Target, a head-tail connector protein from Clostridium (possibly one domain of it): MELGELKPKLNIDYDDDDVDLQFYMDAAQAYIDKSVGEGYKTDDKLIKISELALQKLVSDMYNNKSAYISAQVKKDNIISTIFSLLGNATELVEE
Starting binder, a minibinder of 93 residues: SYEELIDRIFDLAEEIIRESEGPFTAVMILASVLKFIRLGGNTDKMDAKYERFFESVDEDELDEDEREAVEALKEMLRRMRRIYREVKEEEDQ

Here is the predicted structure of the unmutated complex.
Amino acid sequence: MELGELKPKLNIDYDDDDVDLQFYMDAAQAYIDKSVGEGYKTDDKLIKISELALQKLVSDMYNNKSAYISAQVKKDNIISTIFSLLGNATELVEE
Amino acid sequence: SYEELIDRIFDLAEEIIRESEGPFTAVMILASVLKFIRLGGNTDKMDAKYERFFESVDEDELDEDEREAVEALKEMLRRMRRIYREVKEEEDQ
């Protein structure tokens, strides 16, 4: 997703925050990929679902700039615990 | 078919994410879809994976974002099972 596609979705219509928004997009993309891996990028519908998650992450960071940095540290710990509890090991296809 | 099941699960995930307030819910729903695919689209295996998580959660200690995410995941799993049954019934006719 490009910045020009994101700004209308967040109802942002001027360029003053473009550098910050691009930084938030890059951080949000990295967070998604760390959280769920990159396997979703092989399917166009999964990519679209990931773009909805990206929009919500960037919106949160844009509206709560310092809180995102703190929340990402906390959510990395929470997400790691959830995935460890649920057995997010190497994918196995059972026959 | 597995493709029909997965397409309907994608539509469900999109719906739940669009209705959600926080970004944590959105990432968790995406993760749940990917886990479902990794488990071969099997709702029994999916339910077993998340049962331990739900049993360990103290709902009184959740903040607002965590509470939304847990509730959305419960709804996602319930509706995944419903979709699975519908697709299987169509195949068994």
């Amino acid at each position: 997703m490009e910045l020009g596609e994101l700004k209308p979705k967040l109802n942002i219509d001027y360029d003053d925050d473009d550098v910050d928004l691009q930084f938030y997009m890059d951080a949000a993309q990295a967070y998604i990929d760390k959280s769920v891996g990159e396997g979703y990028k092989t399917d166009d519908k999964l990519i679209k679902i990931s773009e909805l998650a990206l929009q919500k992450l960037v919106s949160d960071m844009y509206n709560n700039k310092s809180a995102y940095i703190s929340a990402q540290v906390k959510k990395d710990n929470i997400i790691s615990t959830i995935f460890s509890l649920l057995g997010n090991a190497t994918e196995l296809v059972e026959e | 078919s597995y493709e029909e099941l997965i397409d309907r699960i994608f539509d469900l995930a999109e719906e739940i994410i669009r209705e959600s307030e926080g970004p944590f819910t959105a990432v968790m729903i995406l993760a749940s879809v990917l886990k479902f695919i990794r488990l071969g689209g099997n709702t029994d295996k999916m339910d077993a994976k998340y049962e331990r998580f739900f049993e360990s959660v103290d709902e009184d200690e959740l903040d607002e974002d965590e509470r939304e995410a847990v509730e959305a995941l419960k709804e996602m799993l319930r509706r995944m099972r419903r979709i699975y049954r519908e697709v299987k019934e169509e195949e068994d006719q």

The binder meets a largely helical face of the target. In the starting model, helix 1 of the binder lies along the target's K45, L46, I49, L52 and K56, with F10 on the first three, I17 on the last two, and D7 in a salt bridge with K45. Helix 2 supplies most of the nonpolar contacts: V27 on the target's Y31, L30 on V36, I49 and S50, A31 on F83, and L34 on V36, Y40 and L46. Helix 3 adds Y50 on L86 and F53 on I82 and L85, while E66 in helix 4 reaches I78. Every structure and every outcome here is a model's reading of the interface, not a laboratory measurement. Each variant is compared with the incumbent, the best design so far.

The first variant carries F10Y+A26G. In helix 1, F10 packs on the target's K45, L46 and I49; in helix 2, A26 rests on A53 and K56. What happens to predicted binding with F10Y+A26G is that it goes up, and both edits are carried forward. Y10 keeps all three of F10's contacts and adds a hydrogen bond to the target's D43, while G26 has only slight contact left. A likely reason is that tyrosine keeps the aromatic ring and adds a polar group beside an acidic residue, though the two edits are not separated.

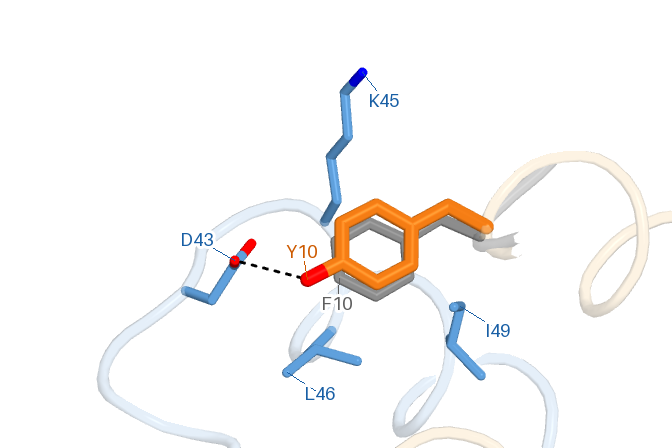
Close-up of F10Y near the target's D43, K45, L46 and I49, with the old side chain gray, the new one orange and the target's residues blue. Only one of the repeated predictions is pictured each time, with dashes for its possible hydrogen bonds; only those that persist from model to model count as bonds in the text.

The next variant is E14I+F24Y+M28V. E14, in helix 1, packs on the target's L52; in helix 2, F24 packs on Y31, L57 and I79, and M28 on I79, I82 and F83. The sequence containing these edits is predicted to bind with about unchanged tightness, so the incumbent stays. I14 adds contacts with K48 and I49, and Y24 gains I69 and a hydrogen bond to the backbone of A71, but V28 loses I79. Perhaps the shorter valine offsets what the others add; the contacts do not settle it.

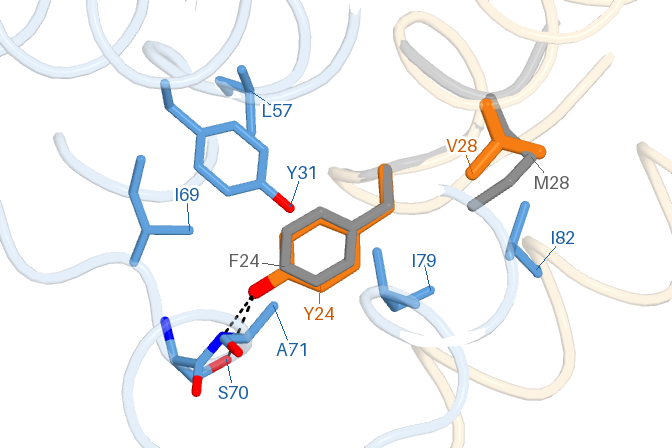
Close-up of F24Y and M28V, with the target's Y31, L57, I69, S70, A71, I79 and I82.

P23V+L30A+L34F alters the loop before helix 2 and two positions within that helix. P23 packs on the target's D60, L30 on V36, I49 and S50, and L34 on V36, Y40 and L46. The P23V+L30A+L34F variant is modelled as a far weaker binder than the incumbent, which is kept. The model no longer settles on a trustworthy arrangement, so new contacts cannot be read. Trimming L30 to alanine removes nonpolar surface and may contribute, but the edits come together.

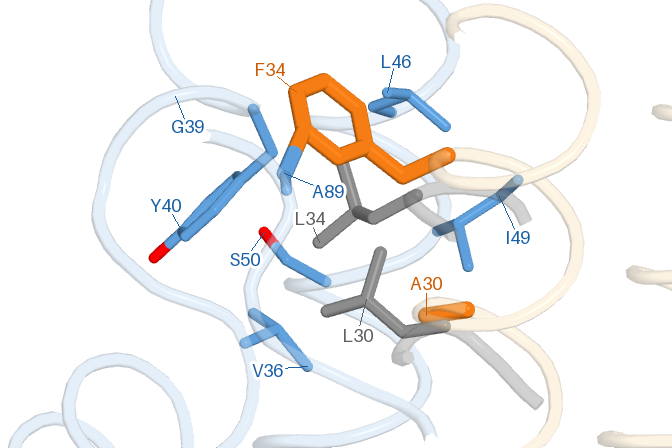
Close-up of L34F and L30A, with the target's V36, G39, Y40, L46, I49, S50 and A89.

In A13I+L62F+A69V, three nonpolar residues become larger ones. A13, in helix 1, makes slight contact with the target's I49; L62, in a loop, packs on I78; A69, in helix 4, just reaches I79. For this combination, the model expects binding to fall steeply, and the incumbent stands. I13 packs on L52 and V69 on K75, but F62 holds no steady contact and Y10 loses D43 and K45. The added bulk at 13 may push helix 1 out of place, although the other edits could share the blame.

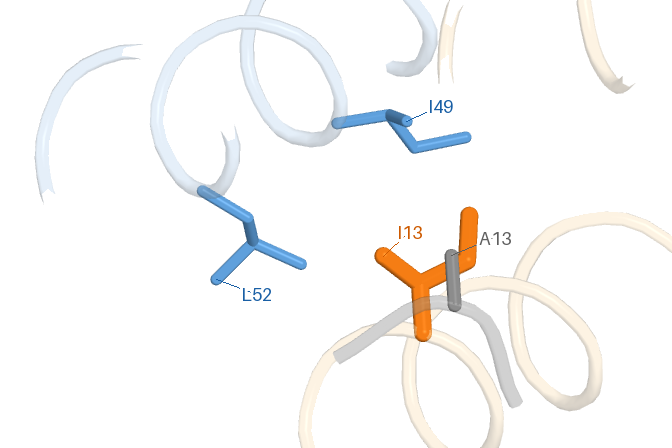
Close-up of A13I, with the target's I49 and L52.

V27E+L39Y+E66L spans helices 2 and 4. V27 packs on the target's Y31, L57 and F83; L39 lies near E94; E66 packs on I78 and I79 and hydrogen-bonds to the backbone of I78. What happens to predicted binding with this set is that it drops sharply, leaving the incumbent in place. No dependable pose emerges. The likeliest problem is V27E, which sets a charge among nonpolar and aromatic residues, but it is not tested alone.

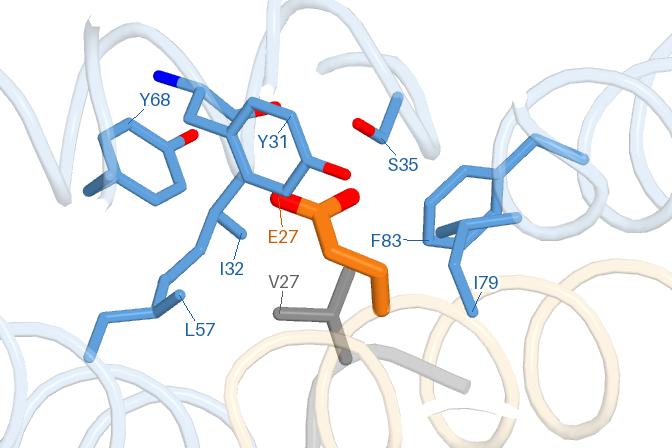
Close-up of V27E, with the target's Y31, I32, S35, L57, Y68, I79 and F83.

P23D+E66R returns to two positions already seen. P23 packs on the target's D60, and E66 keeps its packing on I78 and I79 and its hydrogen bond to the backbone of I78. The sequence containing P23D+E66R is predicted to bind the target far more loosely, and neither edit is kept. The interface is not resolved with any certainty. P23D places a negative charge near the target's negative D60, a plausible source of repulsion, though E66R may matter too.

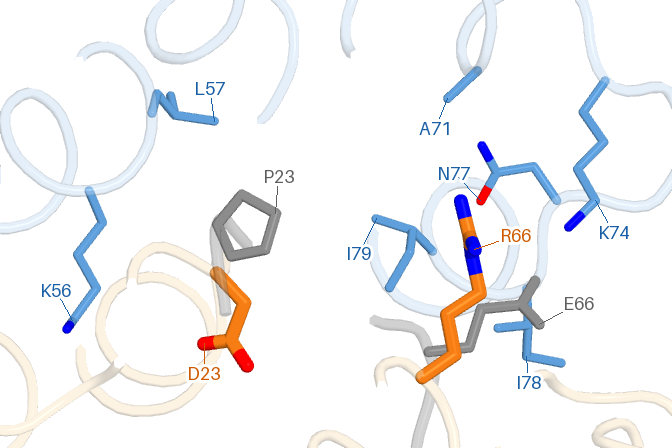
Close-up of E66R and P23D, with the target's K56, L57, A71, K74, N77, I78 and I79.

G26E+A31D+F53L touches helices 2 and 3. G26 has slight contact with the target's A53 and K56, A31 packs on F83, and F53 packs on I78, T81, I82 and L85. The G26E+A31D+F53L variant is modelled as a far weaker binder than the incumbent, which remains. The predicted arrangement is too uncertain to yield new contacts. Aspartate beside the nonpolar F83 is a reasonable suspect, while F53L also gives up an aromatic ring.

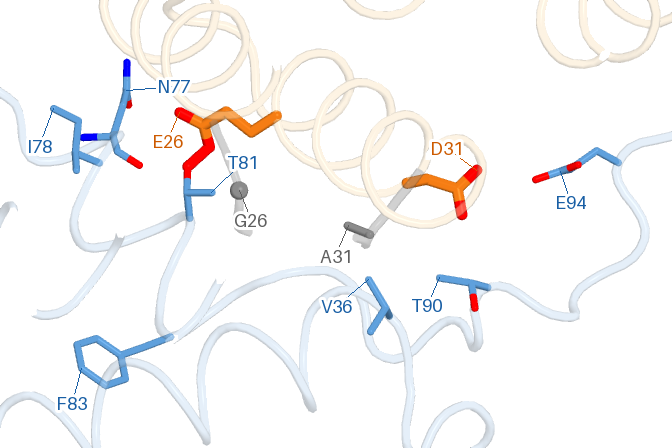
Close-up of A31D and G26E, with the target's V36, N77, I78, T81, F83, T90 and E94.

G26A+L39Q restores the starting alanine at 26 and makes 39 polar, both in helix 2. G26 only grazes the target's A53 and K56, and L39 lies near E94. For G26A+L39Q, the model expects binding to fall, plainly but less drastically than in the steepest losses, and the incumbent stays. A26 regains its packing on A53 and K56, while Q39 finds no steady partner. Elsewhere Y10 loses D43 and K45, and Y2 hydrogen-bonds to D43 instead. The loss of Y10's contacts may explain the drop, but which edit causes it is unclear.

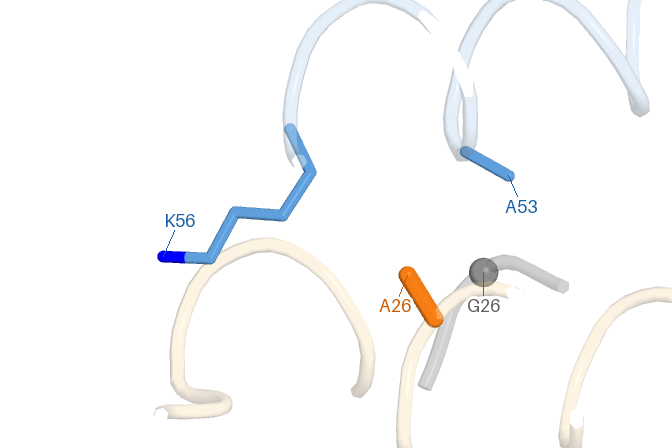
Close-up of G26A, with the target's A53 and K56.

A13H+L73I pairs an edit in helix 1 with one in helix 4. A13 lies lightly against the target's I49, and L73 has a similarly slight contact with I82. What happens to predicted binding with A13H+L73I is that it goes down by a large margin; the incumbent is unchanged. The pose cannot be trusted in detail. Histidine is much larger than alanine, so crowding at 13 is again a fair inference.

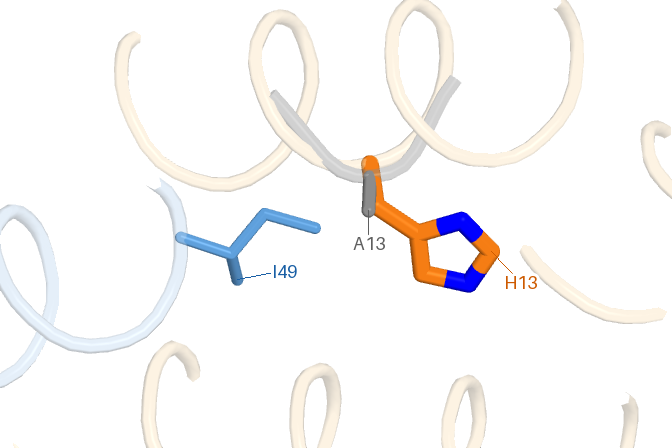
Close-up of A13H, with the target's I49.

K45M+D63P+E66G works at the binder's own K45, in helix 3, which has no steady target contact, at D63, a loop residue in a salt bridge with the target's K74, and at E66, which packs on I78 and I79. The sequence containing these edits is predicted to bind about as tightly as before, so the incumbent stays. M45 and G66 make no steady contact, and P63 packs on I78. The lost polar contacts at 63 and 66 therefore seem dispensable, at least in this combination.

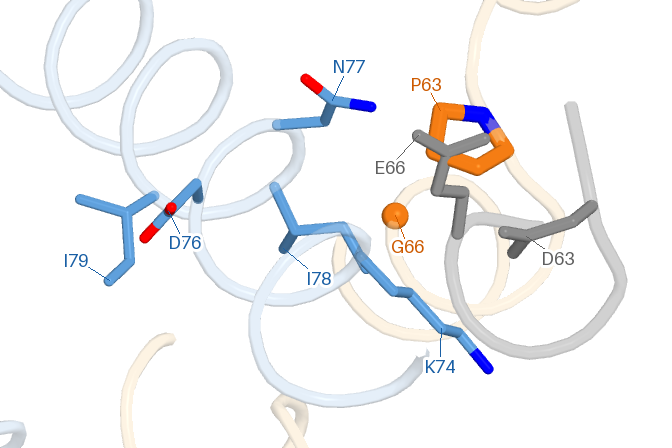
Close-up of E66G and D63P, with the target's K74, D76, N77, I78 and I79.

A13Q+I17R changes two helix 1 positions. A13 sits against the target's I49, while I17 packs on L52 and K56 and its backbone hydrogen-bonds to K56. The A13Q+I17R variant is modelled as a far weaker binder than the incumbent, which is retained. No reliable contacts can be listed. Arginine at 17 would bring a positive charge toward the target's K56, and glutamine adds size at 13; either could contribute.

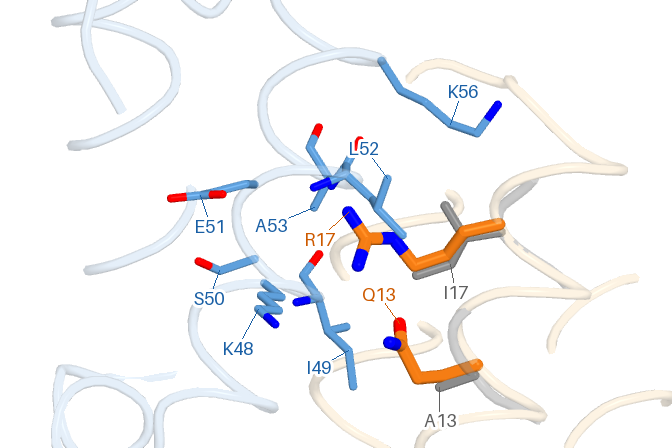
Close-up of I17R and A13Q, with the target's K48, I49, S50, E51, L52, A53 and K56.

F24L+K35A shortens two helix 2 side chains. F24 packs on the target's Y31, L57 and I79; K35 packs on L86 and hydrogen-bonds to its backbone. For F24L+K35A, the model expects binding to hold about level, and neither edit is carried forward. L24 keeps only I79, and A35 still packs on L86 without the hydrogen bond. Both replacements stay nonpolar, which may be enough to hold the surface together.

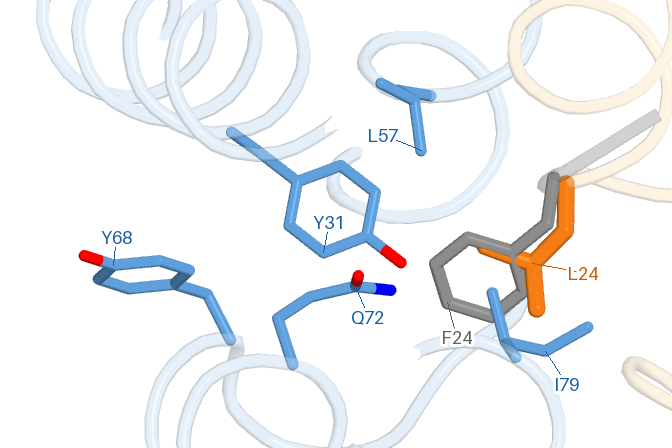
Close-up of F24L, with the target's Y31, L57, Y68, Q72 and I79.

R38K+D63S edits helix 2 and the loop before helix 4. R38 makes slight contact with the target's L92, and D63 forms a salt bridge with K74. What happens to predicted binding with R38K+D63S is that it stays about the same, and the incumbent stays as it is. Neither new residue holds a steady contact, though E66 now hydrogen-bonds to the backbone of I79. The salt bridge probably contributes little, since D63P also leaves the prediction level.

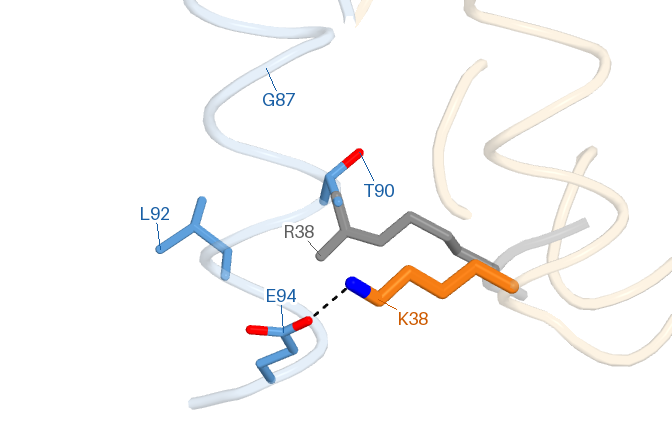
Close-up of R38K, with the target's G87, T90, L92 and E94.

V33W+R38M+L62V puts a large aromatic residue into helix 2. V33 lies near the target's L46, R38 near L92, and L62 packs on I78. The sequence containing these edits is predicted to bind far more loosely, and the incumbent holds. W33 packs on L46 and I49, yet Y10 loses D43 and R18 loses L52. Tryptophan's bulk may gain local contact at the expense of helix 1, though the edits are not separated.

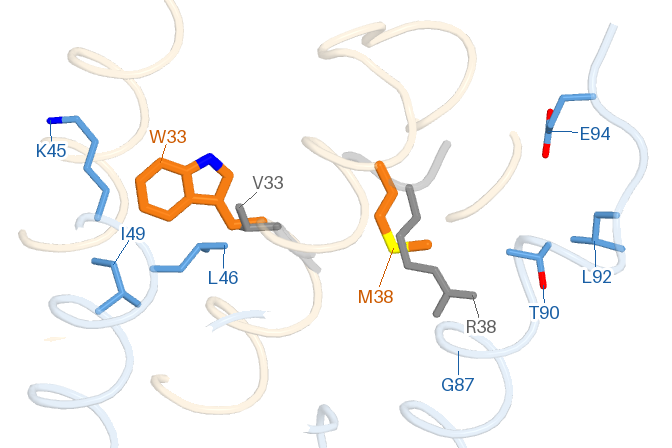
Close-up of R38M and V33W, with the target's K45, L46, I49, G87, T90, L92 and E94.

K35A+K49L+Y50F makes one edit in helix 2 and two in helix 3. K35 packs on the target's L86 and hydrogen-bonds to its backbone, the binder's K49 packs on A89, and Y50 packs on L86. The K35A+K49L+Y50F variant is modelled as a stronger binder than the incumbent, and all three edits are carried forward. L49 packs on L85 and L86, F50 on I82, and A35 lightly on I82, F83 and L86. Less polar side chains probably suit this nonpolar patch, though credit belongs to the set.

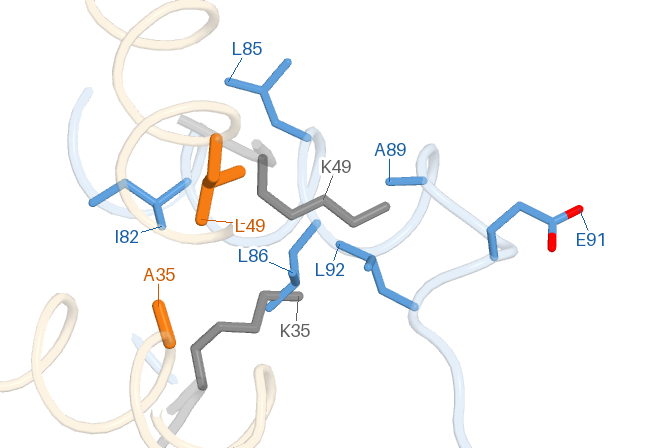
Close-up of K35A and K49L, with the target's I82, L85, L86, A89, E91 and L92.

A31E+L62I starts from that updated incumbent. A31, in helix 2, packs on the target's F83, and L62, in the loop, packs on I78. For A31E+L62I, the model expects binding to fall steeply, so the incumbent is retained. E31 hydrogen-bonds to the target's Y31 and packs on F83 and L86, I62 still packs on I78, and the whole pose shifts. A charged, longer side chain probably fits poorly here, in line with the A31D combination.

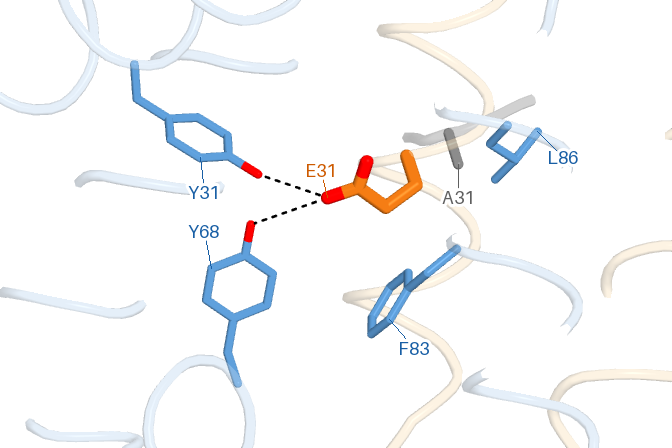
Close-up of A31E, with the target's Y31, Y68, F83 and L86.

The overall best design carries F10Y, A26G, K35A, K49L and Y50F, and is predicted to bind far better than the starting binder: SYEELIDRIYDLAEEIIRESEGPFTGVMILASVLAFIRLGGNTDKMDALFERFFESVDEDELDEDEREAVEALKEMLRRMRRIYREVKEEEDQ

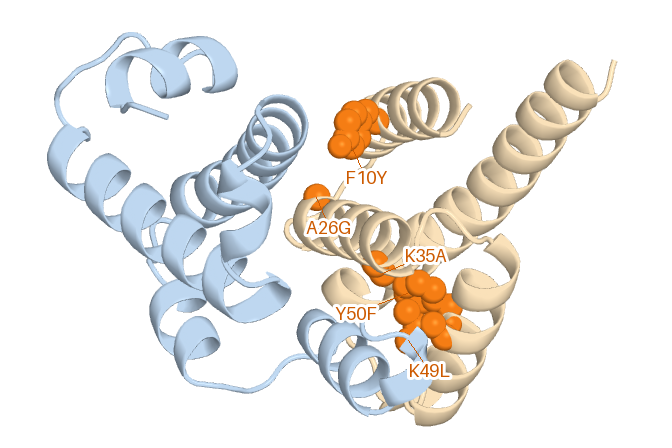
The whole final complex, with the target pale blue, the binder pale orange and the side chains that differ from the start shown as orange spheres.

The predictions favor a binder that lays a mostly nonpolar surface over the target's helices and places polar groups sparingly. In helix 1, position 10 wants an aromatic ring, with tyrosine also reaching D43. Position 13 appears to want a small residue: isoleucine, histidine and glutamine all appear in sharply weaker combinations. I17 covers L52 and K56, and arginine there is a poor bet.

In helix 2, V27, L30 and L34 carry the nonpolar core and are best left nonpolar, while 31 wants something small and uncharged against F83. Position 24 accepts phenylalanine, tyrosine or leucine. In helix 3, leucine at 49 and phenylalanine at 50 and 53 suit I82, L85 and L86, although the gain at 49 and 50 came together with K35A. Position 26 remains unresolved, because its edits never stand alone.

The edge near helix 4 is more forgiving: D63 can change, and E66 can become glycine, without a clear predicted cost. What to avoid is charge within the nonpolar core, extra bulk at 13, and probably negative charge near the target's D60.